Minibinder variants against a Domibacillus DsbA family protein

The target was a DsbA family protein from Domibacillus: MTVKISVYSDYVCPLCFLTKQSLYEALKEKDDIDIQWIPFEQSAQADTLQKEERILYWKETVYPLAEKMGVSITLPDVTPYPSSRLASEGYYFAKAHGKAREYTDRLMDAFFQEQQNIGQVEVLSRLAAEIGLDQQAYEEALKQRLYEETHKNELDRAHNKANVTSVPALIAGCTKVSGVPVKEALEQLINQEQKPKKKKVTLLMNGPSCGINGCQ

The starting template was a 72-residue minibinder: SRDEKYIRLQKLGAELAALLERAAKGIATEKEKARIVEAGREFLALYEELGVYDEESFAIASRFRKWMAENN

Modelled complex:
């Protein structure tokens, strides 16, 4: 049976982008894993760092990690640093049309590798069209805030059920990893969830009753 | 575990952010300033041990280091 990994992620978070690349590399030769990307819009404050602080953060944290992982990433020259709110709402449109993973990949590439401002409806609509979504329908969904309540409810669940307070965060079964996982920890997480007994439903203790902090 | 350390980092960070704000406004008590030093040192130890974390934790570490340089 398919093992589900939920990844809480913000489209404008560089550590989330790096985690995505590491996760895809670890899953390269595995077929029974379903990654559910879940938008997690960080802090309601639009700009948690001053421009100079963001440059230093990238110099001291993001670039060294990206280099170690062999991943190309560039601090986007986009001012102001964009909100991911509309991108996150658009995710639910993409998910409803079977394009959740393509949408996540395309938006993060556009932002971190192509310097496109994914805070703008016009940019988001064009990117949606590039992955096969109906551009006009997508744009209208954003303008009408069709998925605002869905996004709000899922954020509430992330805080109150998953106890997620920052991103990236990964949940597989009863195991939660907060922050950017090292490759070995990620591989262990994946392998542990794929241990022999495929049908966990046949075991009474294997029910979905594990709370976020109670899955220990 | 790494997960437990990350959760602890976040709790210390929230406390530090609030205390550092009070110190910046000039309304922090001597007890609160002592707590900044104590919590901040634990925060930095976890911050450096974990090696990679979010922008918010980075900002708190930077603010704490600056505060320590200016007050010690």

All structures and binding effects described here were predicted by computation, and none was measured.

Trial 1 put phenylalanine in place of both Arg2 and Asp3, isoleucine in place of Val52 and valine in place of Tyr53. Asp3 had hydrogen-bonded to target Ser178, and the Tyr53 backbone to target Tyr57; the others had no lasting contacts. The variant was predicted to be affinity-lowering. It could not be placed reliably, leaving the cause open.

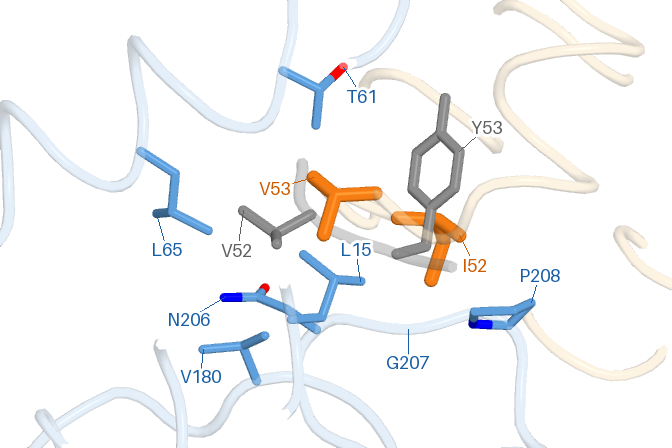
Valine for Tyr53 and isoleucine for Val52, with old side chains gray, new ones orange and target residues, including Leu15, Thr61 and Leu65, blue. Only one of the repeated predictions is pictured each time, with dashes for its possible hydrogen bonds; a bond that most other predictions lack is treated as absent in the text.

Trial 2 put glutamate in place of Asp3, the partner of target Ser178, and glutamine in place of Tyr47, which had no regular partner. The pair was modelled as roughly binding-neutral and was not kept. The binder shifted and Glu3 held no contact, suggesting that the Ser178 bond had contributed little.

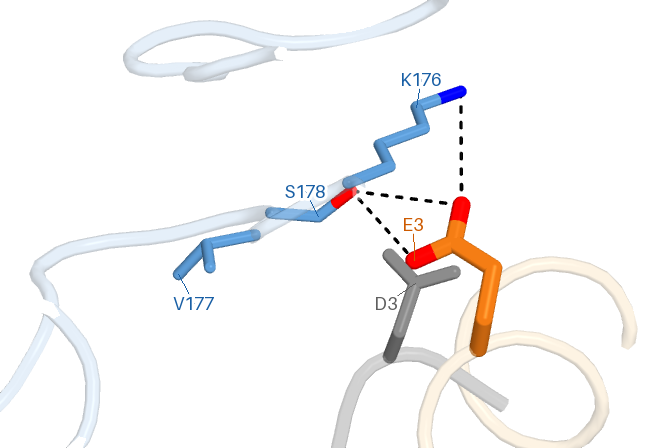
Glutamate for Asp3, near target Lys176 and Ser178.

Trial 3 put glutamate in place of Tyr6, which had contacted target Ser166 and Ser178 from helix 1, and histidine in place of the unengaged Arg63 in helix 3. Predicted affinity increased greatly, and this became the template. In a shifted pose, Glu6 hydrogen-bonded to target Ser178 and His63 to target Glu53, while binder Gln10, Val52 and Asp54 settled against target Thr165, Ser178 and Ser166, respectively. An acid may suit the strand carrying target Lys176, although this trial did not separate the edits.

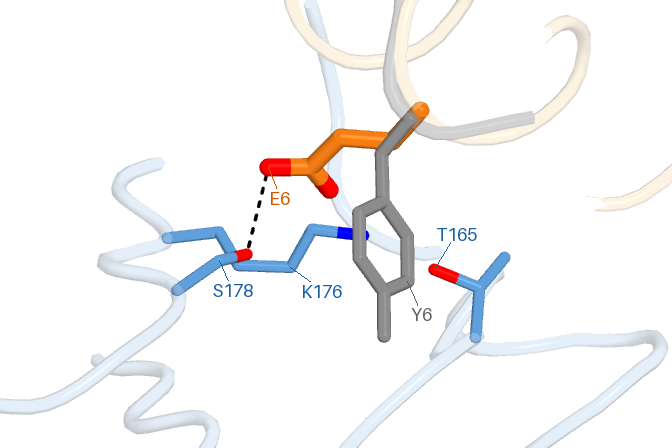
Glutamate for Tyr6, near target Thr165, Lys176 and Ser178, with the old binder laid onto the new pose.

Trial 4 put methionine in place of Asp3, serine in place of Ile7, threonine in place of Glu55 and asparagine in place of His63. On the target, Asp3 had paired with Lys176, Ile7 had grazed Thr165, Glu55 had engaged Leu49, Arg54 and Tyr57, and His63 had bonded to Glu53. The variant was computed to be strongly affinity-lowering. The binder moved and gained contacts with target Gln45, which probably could not offset the lost salt bridges to Lys176 and Arg54.

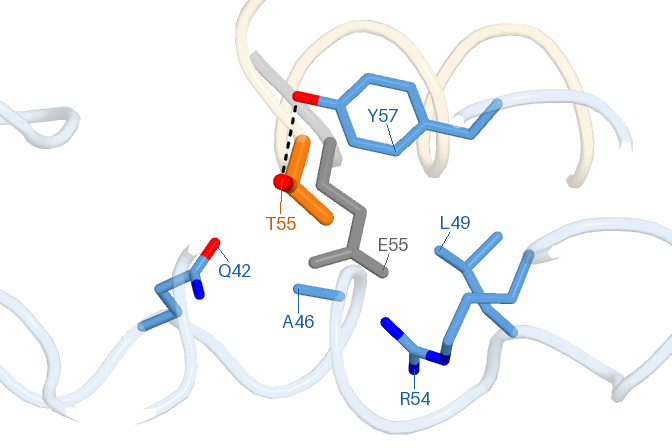
Threonine for Glu55, near target Leu49, Arg54 and Tyr57.

Trial 5 put tyrosine in place of Asp54, a loop residue resting against target Ser166. The edit was a large predicted loss for binding. The ring reached further, to target Val167 and Gly179, but the binder shifted, losing its Asp3 salt bridge and Val52 packing. The added bulk probably displaced it.

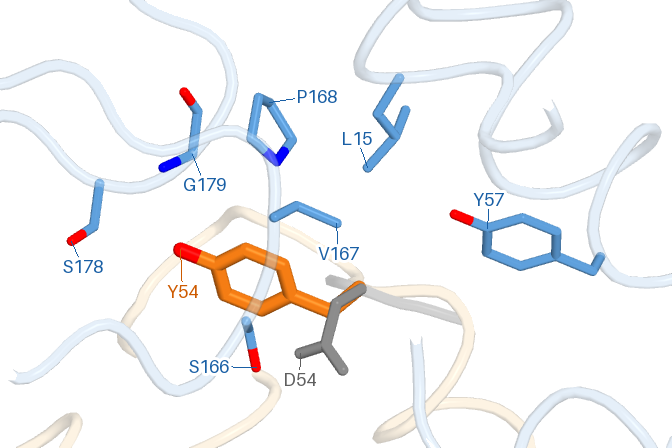
Tyrosine for Asp54, near target Ser166, Val167 and Gly179.

Trial 6 put valine in place of Ala59, which had only brushed target Leu49. Modelled affinity increased, and the edit joined the template. Val59 packed against target Leu49 and Glu53, and binder Phe58 regained contact with target Glu60. The small branched side chain likely filled a gap under helix 3.

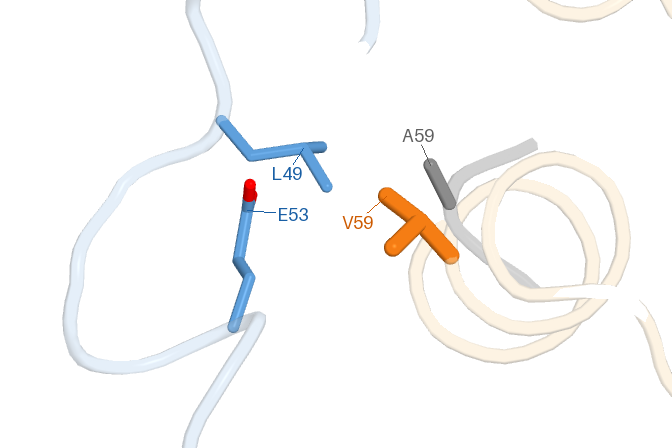
Valine for Ala59, near target Leu49 and Glu53.

Trial 7 put histidine in place of Gln10, which had touched target Thr165, and glutamate in place of Phe58, which had lain across target Leu56, Tyr57 and Glu60. The variant was predicted to be strongly affinity-lowering. No dependable pose emerged. Trading a ring for an acid beside target Glu60 was a plausible cause, though His10 may have contributed.

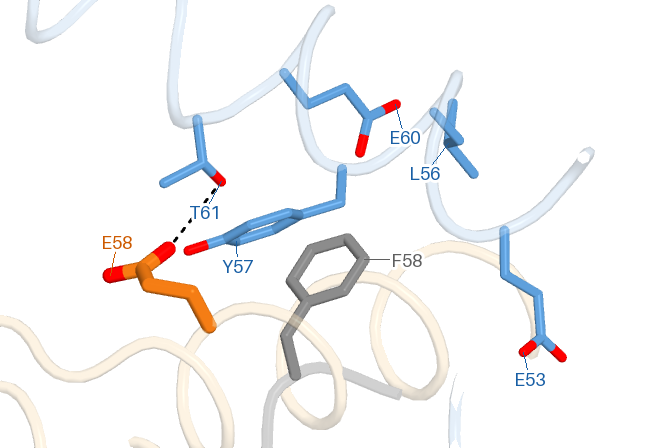
Glutamate for Phe58, near target Leu56, Tyr57 and Glu60.

Trial 8 put lysine in place of Glu6, which had bonded to target Ser178, and phenylalanine in place of Tyr53, whose backbone had bonded to target Tyr57. Together they were a large computed loss for binding. Phe53 kept that bond and added packing on target Thr61 and Leu65, and Lys6 reached the target Ser178 backbone. However, the binder shifted and its Asp3, Gln10 and Val52 lost contacts, perhaps because of the charge reversal near target Lys176.

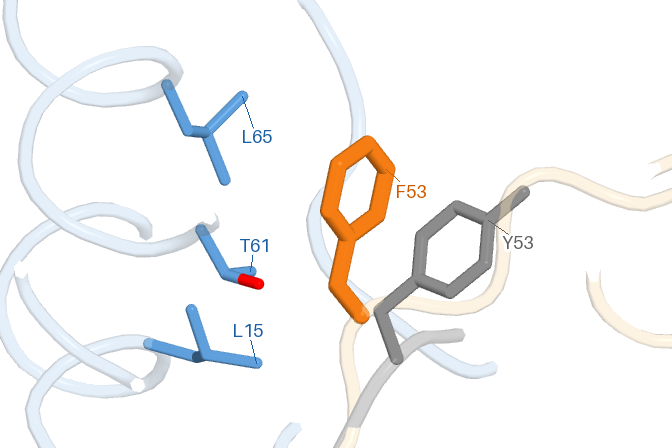
Phenylalanine for Tyr53, near target Leu15, Thr61 and Leu65.

Trial 9 put valine in place of Glu6, the hydrogen-bond partner of target Ser178. Predicted affinity decreased sharply. Val6 lay against that serine, and binder Arg2 bonded to its backbone, but neither contact appeared to replace what the carboxylate had supplied.

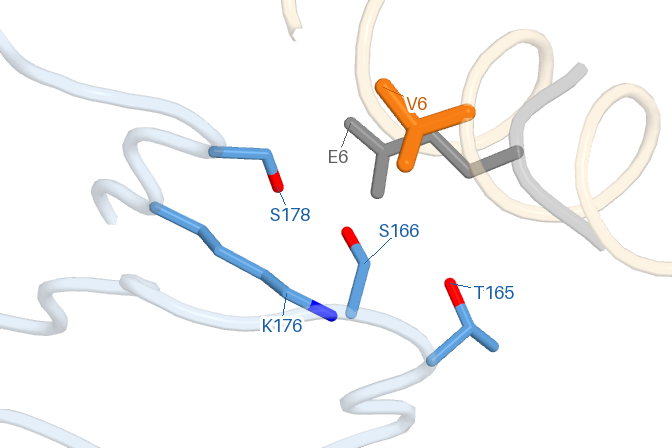
Valine for Glu6, near target Lys176 and Ser178.

Trial 10 put serine in place of His63, which had hydrogen-bonded to target Glu53. The variant was modelled as about affinity-preserving, and the template kept histidine. Ser63 hardly reached Glu53, so the bond seemed dispensable, pointing to Glu6 as the likelier source of the gain in trial 3.

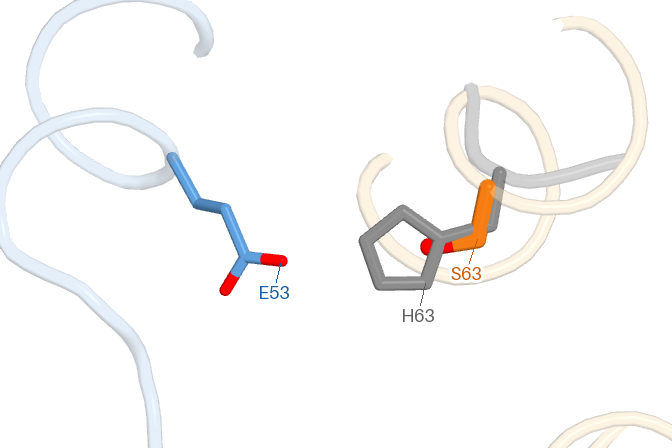
Serine for His63, near target Glu53.

Trial 11 put lysine in place of Val59, which had sat against target Leu49 and Glu53. The edit was a predicted loss for binding. Lys59 kept both contacts and bonded to the target Thr48 backbone, but binder Glu55 lost its backbone bond to target Tyr57. A long, charged side chain probably fitted this spot less well.

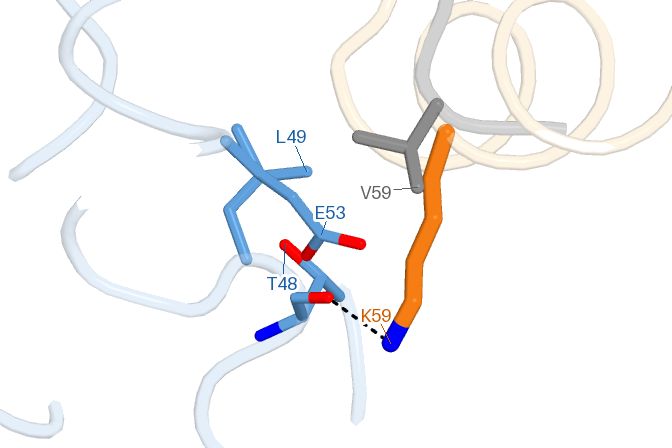
Lysine for Val59, near target Thr48, Leu49 and Glu53.

Trial 12 put arginine in place of Glu6, which had bonded to target Ser178. Computed affinity decreased greatly. Arg6 contacted target Thr165 and Ser178 but brought a positive charge close to target Lys176, and binder Asp3, Val52 and Asp54 lost contacts. Repulsion was a likely factor, although the valine result suggested that removing the acid was costly in itself.

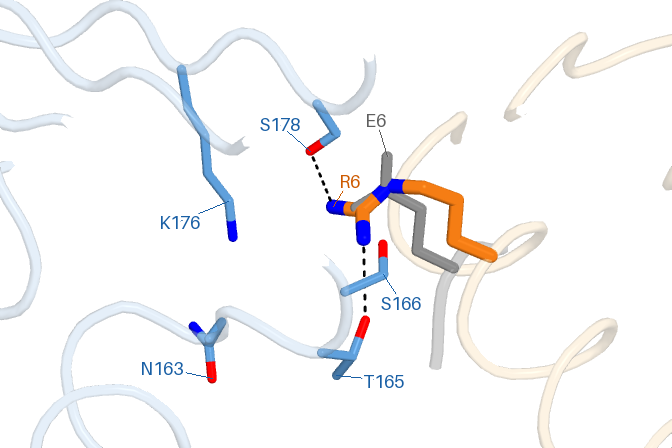
Arginine for Glu6, near target Thr165, Lys176 and Ser178.

Trial 13 put tyrosine in place of Val52, which had rested on target Ser178 and Gly179, and arginine in place of His63, the partner of target Glu53. The variant was predicted to be affinity-lowering. Arg63 formed a salt bridge with Glu53, while Tyr52 only skimmed target Thr165 and Ser166. A poor fit of the ring may have outweighed the new charge pair.

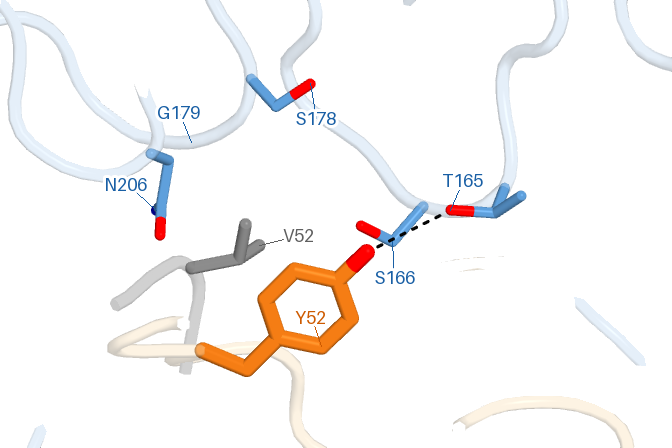
Tyrosine for Val52, near target Thr165, Ser166, Ser178 and Gly179.

Trial 14 put isoleucine in place of Tyr53, whose backbone had bonded to target Tyr57, and methionine in place of Phe58, which had covered target Leu56, Tyr57 and Glu60. The pair was a large modelled loss for binding. With no trustworthy pose, contacts could not explain it, though Phe58 had also been removed in trial 7.

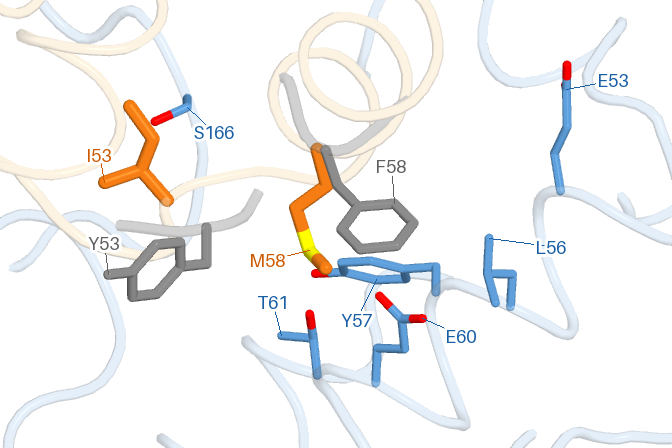
Methionine for Phe58 and isoleucine for Tyr53, laid onto the template's pose near target Leu56, Tyr57, Glu60 and Thr61.

Trial 15 put glutamine in place of Tyr53, isoleucine in place of Glu56, and arginine in place of both His63 and Lys66. Tyr53 had bonded to target Tyr57 and His63 to target Glu53; Glu56 had grazed target Ser43 and Gln45, and Lys66 had no stable partner. Predicted affinity increased, and all four edits entered the template. Gln53 kept the backbone bond, Ile56 packed against target Gln45 and Ala46, and Arg63 paired with target Glu53 and bonded to the target Thr48 backbone. Arg66 stayed free, binder Asp3 gained target Asn163, and binder Val52 left target Ser178. Better anchoring of helix 3 was a likely reason, but no edit was isolated.

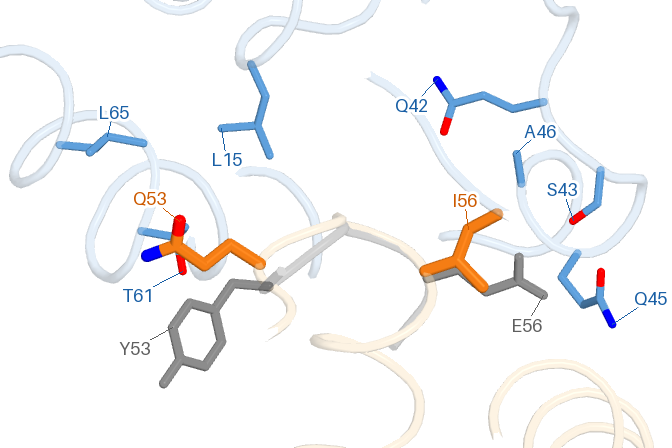
Glutamine for Tyr53 and isoleucine for Glu56, near target Gln45, Ala46, Thr61 and Leu65.

Trial 16 put asparagine in place of Gln53, backbone-bonded to target Tyr57, and lysine in place of Val59, which had touched target Leu49 and Glu53. The variant was computed to be strongly affinity-lowering. Asn53 kept its bond and met target Thr61. Lys59 bonded to the target Asp47 backbone but left Glu53, while binder Arg63 and Asp3 lost contacts with target Thr48 and Asn163. Given trial 11, lysine probably explained at least part of the drop.

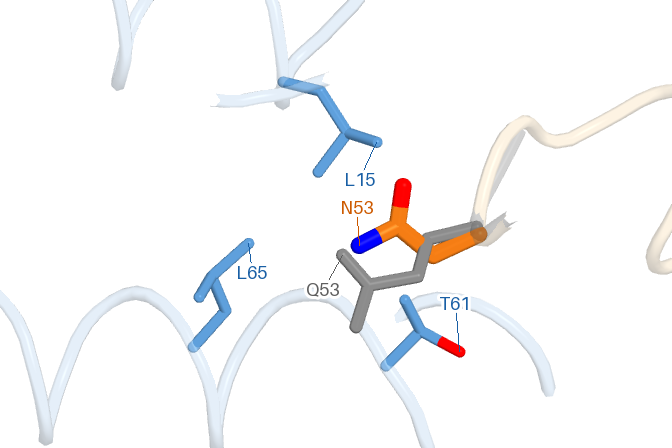
Asparagine for Gln53, near target Leu15, Thr61 and Leu65.

Trial 17 put asparagine in place of Arg2, histidine in place of Ala14, methionine in place of Phe58 and valine in place of Arg63. The first two had brushed target Ser178 and Gln45, respectively; Phe58 had covered target Leu56, Tyr57 and Glu60, and Arg63 had held target Thr48 and Glu53. The set was a large predicted loss for binding. Asn2 and His14 made little or no contact, Met58 missed target Leu56, Val63 lost both polar links, and binder Asp3 left target Asn163. Any of these losses could have contributed.

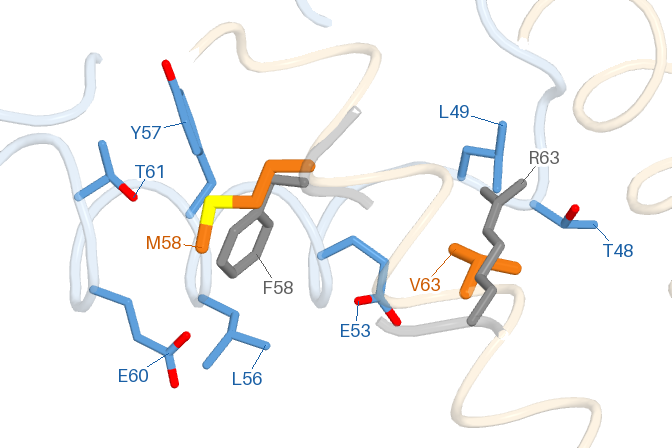
Methionine for Phe58 and valine for Arg63, near target Thr48, Glu53, Leu56 and Tyr57.

The best design came from trial 15, carried the edits of trials 3 and 6 except His63, and was predicted to bind far better than the start: SRDEKEIRLQKLGAELAALLERAAKGIATEKEKARIVEAGREFLALYEELGVQDEISFVIASRFRRWMAENN

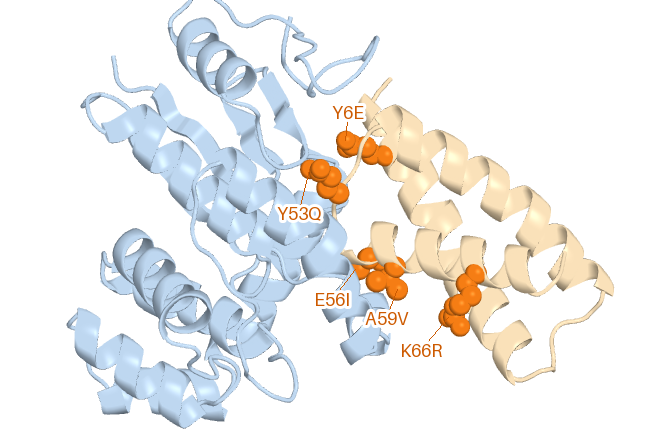
The final complex, with the target pale blue, the binder pale orange and side chains differing from the start as orange spheres.

The predictions favored acids on binder helix 1, with Asp3 against target Lys176 and Asn163 and, most clearly, Glu6 against target Ser178. On helix 3 they favored compact, nonpolar Val59 against target Leu49. Combined edits gave less direct support for acidic Glu55 by target Arg54, nonpolar Ile56 on target Gln45 and Ala46, and aromatic Phe58 across target Leu56, Tyr57 and Glu60. Binder Arg63 paired with target Glu53, though its own contribution was untested, and binder position 53 held target Tyr57 through its backbone without needing a ring.

The predictions disfavored basic residues or valine at binder position 6, lysine at 59, tyrosine at 54 and probably 52, and every variant lacking Phe58. New local contacts often failed to raise predicted affinity when established ones were lost elsewhere.